User: The target is an anti-sigma factor antagonist from Paracoccaceae.

Target sequence: MNVREQERGNVLVLSIDEKRLDAHKAPRLREEIISRIDQGRHLIVIDLAATEFMDSSGLGALVSCLKRLGPQGGIAVASIGSSVSRLFSLTRMNRVFSLHDSVDEAVAQLES

Starting nanobody, numbered sequentially along the chain: EVQLVESGGGLVQAGGSLRLSCVASGIDVDGVALAWYRQPPGNERDWVATIFSDIKLYADSVKGRFTVSRDNAKNTLYLQMNSLEPEDTATYYCWDVVNDIWGQGTLVTVSS

The two are predicted to dock like this:
Amino acid sequence: MNVREQERGNVLVLSIDEKRLDAHKAPRLREEIISRIDQGRHLIVIDLAATEFMDSSGLGALVSCLKRLGPQGGIAVASIGSSVSRLFSLTRMNRVFSLHDSVDEAVAQLES
Amino acid sequence: EVQLVESGGGLVQAGGSLRLSCVASGIDVDGVALAWYRQPPGNERDWVATIFSDIKLYADSVKGRFTVSRDNAKNTLYLQMNSLEPEDTATYYCWDVVNDIWGQGTLVTVSS
Repeated sequence: MNVREQERGNVLVLSIDEKRLDAHKAPRLREEIISRIDQGRHLIVIDLAATEFMDSSGLGALVSCLKRLGPQGGIAVASIGSSVSRLFSLTRMNRVFSLHDSVDEAVAQLES
Repeated sequence: EVQLVESGGGLVQAGGSLRLSCVASGIDVDGVALAWYRQPPGNERDWVATIFSDIKLYADSVKGRFTVSRDNAKNTLYLQMNSLEPEDTATYYCWDVVNDIWGQGTLVTVSS
């Protein structure tokens, strides 16, 4: 799994280079994000611009990361396509995660 | 083959309690996003509650009165309904969100 990092002030942007985030990819997705959390990163944007599909396993990986981070940090999700957006809406995880059309909007939200 | 079978519905007086069960086969209830919906007579299905990982979400109309839970050993999703009101009268369905599988429903009638 290729993950590109970008520092935007105190926000770490992780761009996930995977078309499908399913049961096969979910463990590695969780590991990549949790390793940065454990290294002290508290404000994280997950950029899913490359992701065309996500299932409950991929979403569960994000939930695990949010639980690991705790209430003092923040995770925002950016650049989601219509299929991924529908998964968040149907599962009501759009009430749990901050969802944004772009990385710039997500960074601005977390810095505010 | 994924199947969901609801049970536990019936006639109950206002103020009473009832516990619904949704027994799953073909999936593990621990690994999926599961929801309760209800369809009042002559109306559309309305969202009631969602459980995914440790996250439990409720519609505003049922917060504080209904509790969603699961028992992984019995592969069963539960909806505990307390302080029932006549407006809670509906057919209650469980739903596997990702697989788009519905149960057949169980009728709850709340009398005054």

Model: All structures and effects on binding here are computed predictions, not laboratory measurements.

User: The first trial is S53N in the nanobody's CDR2, where Ser53 only grazes the target's Val63 and Lys67. What happens?

Model: Computed binding goes down, so the starting design remains the incumbent, the best so far. The variant cannot be placed reliably on the target. A larger polar side chain may sit poorly beside hydrophobic Val63.

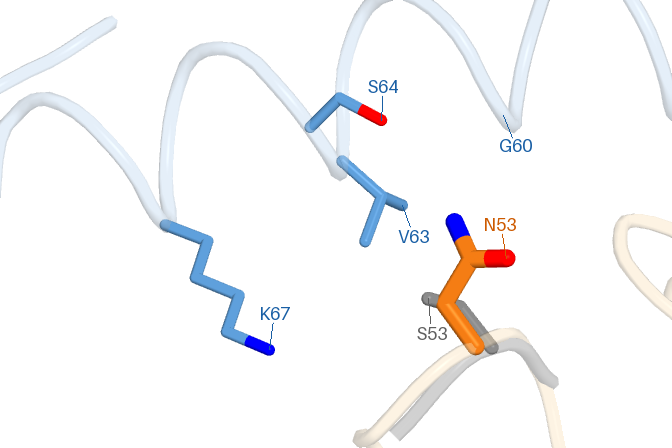
S53N near the target's Gly60, Val63, Ser64 and Lys67, with the old side chain gray, the new one orange and target residues blue. Each close-up shows one of several predicted models, with close polar atoms joined by dashes; the text counts only contacts that most of the models share.

User: What about S53L together with V98M? Val98, in CDR3, brushes the target's Ser56 and Leu87.

Model: Computed binding goes up, and both changes enter the incumbent. Leu53 rests against the target's Gly60 and Val63, while Met98 reaches Leu87. Both plausibly bury more nonpolar surface, though this trial cannot divide the credit.

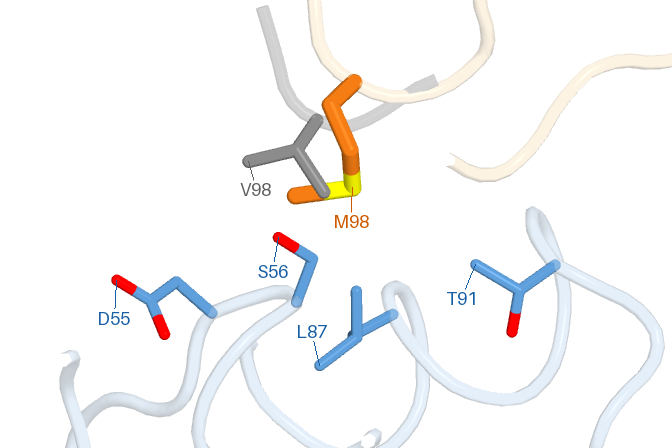
V98M with the target's Asp55, Ser56, Leu87 and Thr91.

User: Ile55 in CDR2 lies against the target's Val63, Met93 and Val96. How does I55V fare?

Model: It sends computed binding down, and Ile55 stays. Valine keeps only the Met93 contact, so in this design it seems too short to span the hydrophobic patch.

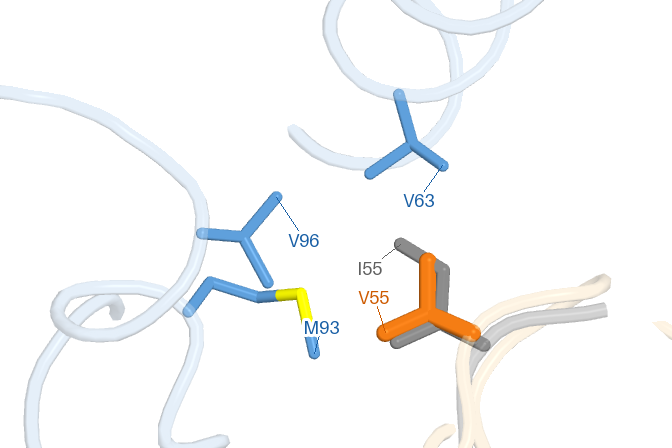
I55V with the target's Val63, Met93 and Val96.

User: And V97A? That CDR3 valine sits against the target's Leu90 and Thr91.

Model: Computed binding goes down sharply, so the incumbent holds. Alanine loses Leu90 and hardly reaches Thr91, which suggests that this spot needs more nonpolar bulk than a methyl group.

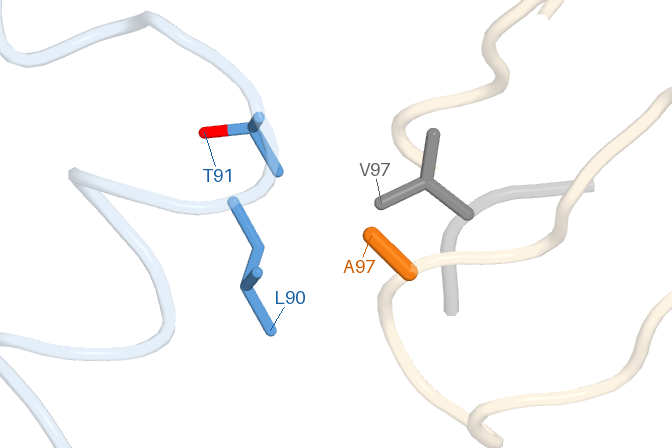
V97A with the target's Leu90 and Thr91.

User: Thr50 in CDR2 has only faint contact with the target's Thr91 and Arg92. What does T50A do?

Model: Down goes computed binding, by a large margin, and Thr50 is kept. Alanine makes the same faint contacts, so these don't explain the loss. Threonine might support the shape of the nanobody's binding face.

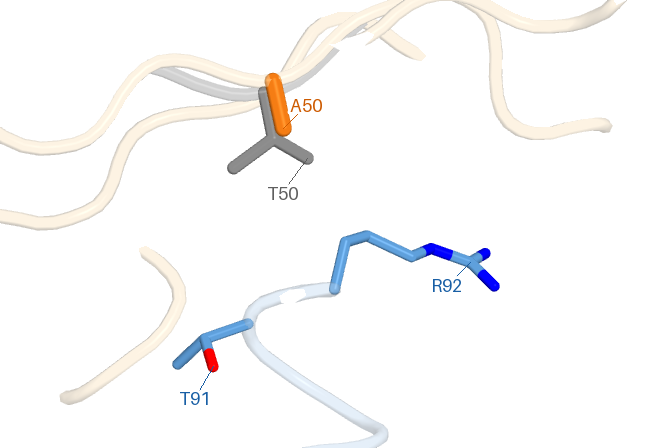
T50A with the target's Thr91 and Arg92.

User: Next is D54G. Asp54 in CDR2 leans on the target's Lys67 and forms a salt bridge with it.

Model: Computed binding is essentially level, and the incumbent keeps Asp54. Glycine loses the salt bridge and only skims Lys67, but the backbone of the nanobody's Leu53 gains a hydrogen bond to that lysine, which may compensate.

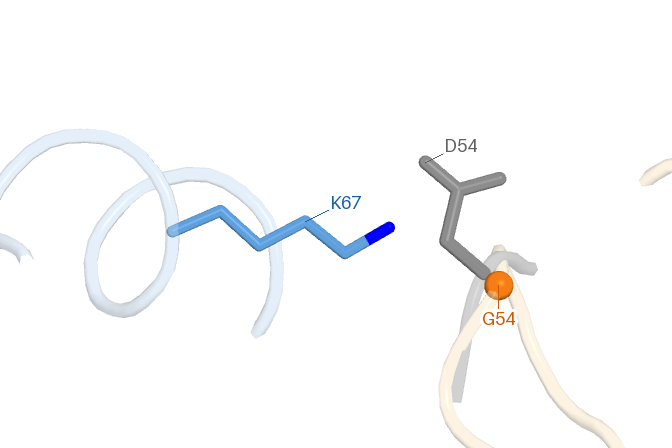
D54G with the target's Lys67.

User: What of V32A in CDR1, where Val32 has no consistent contact with the target?

Model: Computed binding goes up, and Ala32 joins the incumbent. It makes no steady contact either, so any explanation is indirect; perhaps the smaller residue lets the loop settle more favorably.

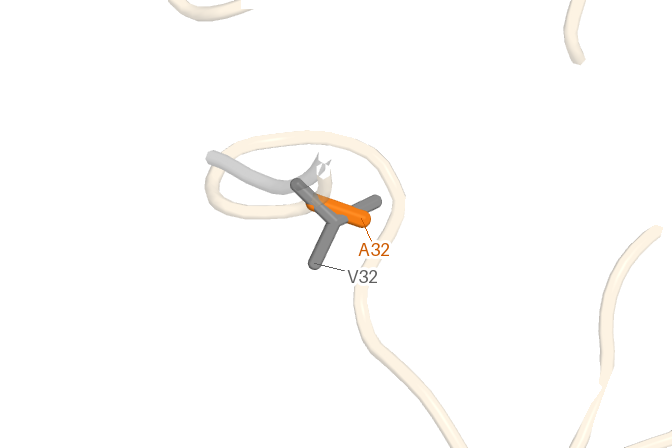
V32A, with no target residue near enough to be drawn.

User: Now F52H with L57W, both in CDR2. Phe52 nestles among the target's Ser56, Leu59, Gly60, Val63 and Met93, and Leu57 meets its Arg92 and Val96.

Model: The pair drives computed binding far down and is dropped. No dependable binding arrangement emerges. Histidine may be too polar for that mostly hydrophobic site, or tryptophan too bulky for its own, but the effects cannot be separated.

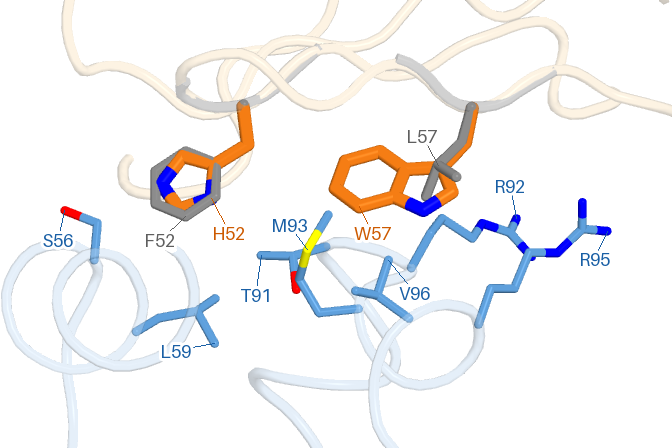
F52H and L57W laid onto the earlier design's pose, with target residues including Leu59, Arg92, Met93 and Val96.

User: Back at Val97, against the target's Leu90 and Thr91, how does V97I do?

Model: Computed binding hardly moves, so Val97 remains. Isoleucine touches the same residues. Given the alanine result, valine appears large enough, and the extra carbon adds little.

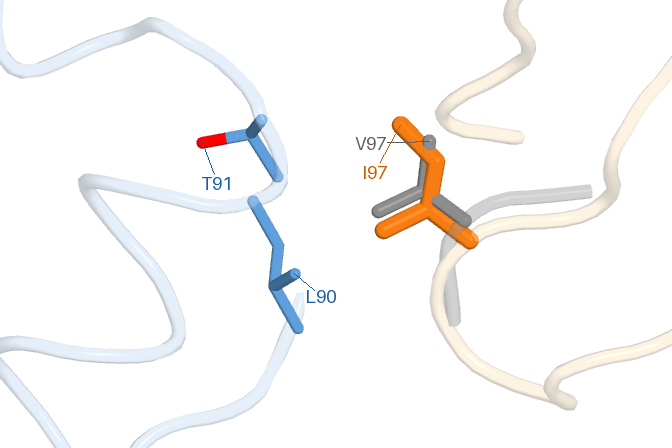
V97I with the target's Leu90 and Thr91.

User: In the incumbent, Ala33 of CDR1 just brushes the target's Thr91. What comes of A33V?

Model: This change takes computed binding up and is carried forward. Val33 sits firmly against Thr91, probably filling space that alanine leaves open.

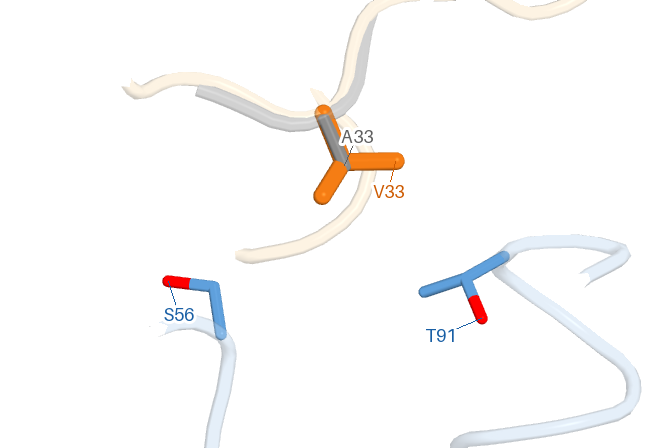
A33V with the target's Ser56 and Thr91.

User: Met98 now lies along the target's Asp55, Ser56 and Leu87. What about M98I?

Model: Computed binding goes down, leaving Met98 in place. Isoleucine retains only Ser56. Like the original valine, it is shorter and branches near the backbone, so methionine's flexible reach toward Leu87 probably matters.

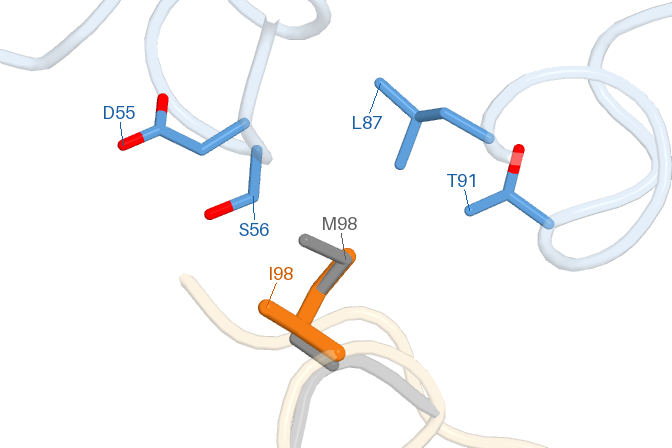
M98I with the target's Asp55, Ser56, Leu87 and Thr91.

User: I55V comes up again, on an incumbent that now has Ala32 and Val33. Ile55 still contacts the target's Val63, Met93 and Val96.

Model: This time computed binding is about unchanged, and Ile55 is retained. Valine touches all the same residues, but lightly. The cost of shortening this side chain seems to depend on the surrounding design, though the contacts don't show why.

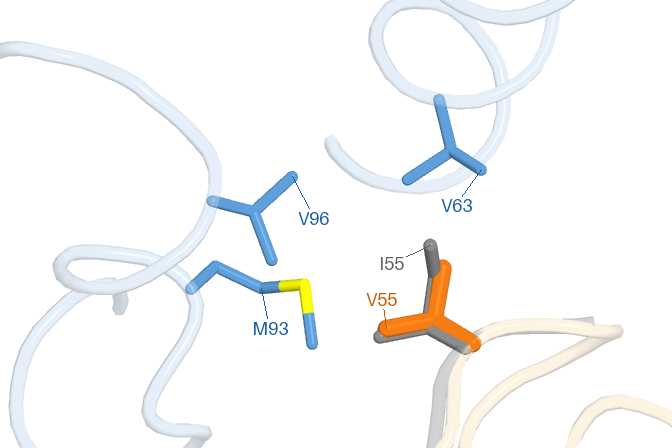
I55V with the target's Val63, Met93 and Val96.

User: How about T50D with F52V? Thr50 grazes the target's Thr91 and Arg92, while Phe52 covers its Ser56, Leu59, Gly60, Val63 and Met93.

Model: Computed binding goes down steeply, and neither change is kept. The variant's position on the target is uncertain. Losing the aromatic ring could leave a gap, and aspartate could bury a charge; either or both may be responsible.

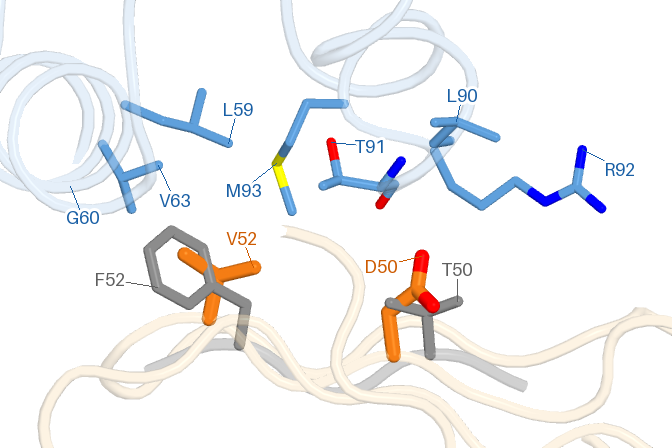
F52V and T50D with target residues including Leu59, Val63, Thr91, Arg92 and Met93.

User: Val33 rests on the target's Thr91. What does V33I bring?

Model: It brings computed binding down, so the incumbent keeps valine. Isoleucine holds Thr91 and adds the target's Ser56, but more contact need not mean a better fit. With valine ahead of both alanine and isoleucine, the space looks narrowly sized.

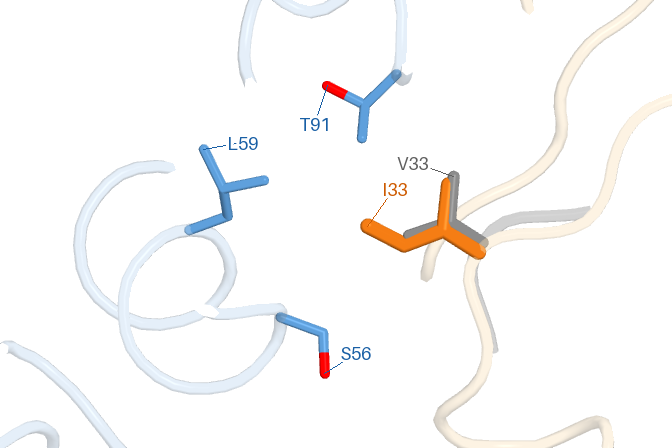
V33I with the target's Ser56, Leu59 and Thr91.

User: And Y58R? Tyr58 in CDR2 makes a backbone hydrogen bond to the target's Arg95.

Model: There is no clear shift in computed binding, and Tyr58 stays. Arg58 only brushes Arg95, without that bond, suggesting that neither the bond nor the tyrosine ring contributes much.

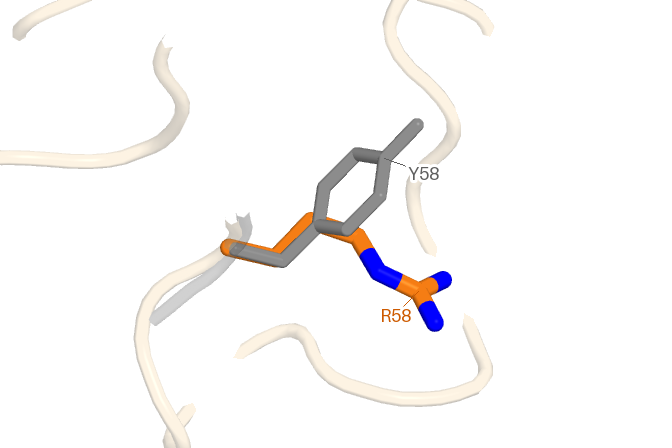
Y58R, with no target residue close enough to be shown.

User: What happens with F52G and L53T? Phe52 contacts the target's Ser56, Leu59, Gly60, Val63 and Met93, and Leu53 also touches Val63.

Model: Computed binding goes a long way down, and the incumbent stands. The prediction settles on no trustworthy complex. Together the changes strip much of the nonpolar surface facing Val63, a likely cause, although neither is tested alone.

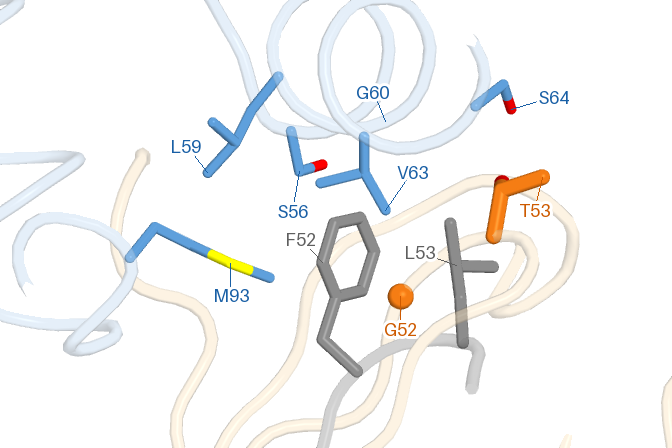
F52G and L53T with target residues including Leu59, Gly60, Val63 and Met93.

User: What about I55F, where isoleucine meets the target's Val63, Met93 and Val96?

Model: That pushes computed binding down heavily and is discarded. Phenylalanine touches the same residues, so the contacts alone give no explanation. Its rigid ring may crowd a site better suited to a branched aliphatic side chain.

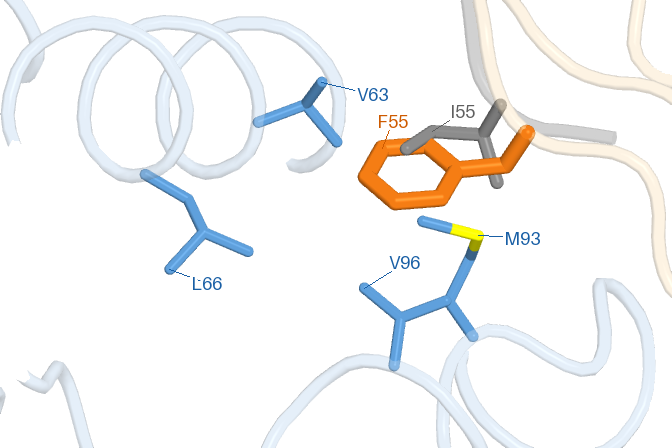
I55F with the target's Val63, Leu66, Met93 and Val96.

User: Which design is best overall?

Model: The incumbent carrying V32A, A33V, S53L and V98M. Its computed binding is far above the starting design's, and its interface is predicted with confidence.

Its sequence: EVQLVESGGGLVQAGGSLRLSCVASGIDVDGAVLAWYRQPPGNERDWVATIFLDIKLYADSVKGRFTVSRDNAKNTLYLQMNSLEPEDTATYYCWDVMNDIWGQGTLVTVSS

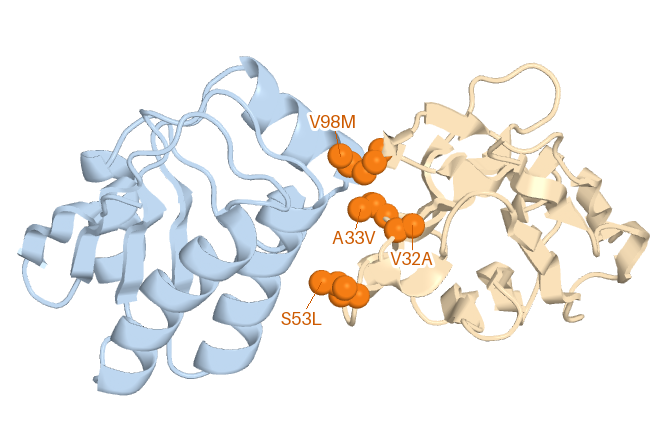
The whole final complex, with the target pale blue, the nanobody pale orange and the side chains that differ from the start as orange spheres.

User: What does this target want from a binder?

Model: The predictions favor well-sized hydrophobic side chains against its helices. The nanobody's Phe52, Leu53 and Ile55 cover the target's patch around Leu59, Gly60, Val63, Met93 and Val96. Every variant lacking Phe52 fares much worse, though always with a second change.

Around the target's Leu87, Leu90 and Thr91, the predictions favor valine at nanobody position 33, valine or isoleucine at 97, and long, flexible methionine at 98. They also favor Thr50 and the small Ala32, for reasons the contacts don't reveal.

The nanobody's Trp47 and Leu57 lie against the target's Arg92, and its Tyr37 forms a hydrogen bond there, but none is tested alone. The polar links from Asp54 to the target's Lys67 and from Tyr58 to its Arg95 appear replaceable.

In the binder, the predictions argue against asparagine at 53, alanine at 50 or 97, isoleucine at 33 or 98, and phenylalanine at 55, where valine at best matches isoleucine.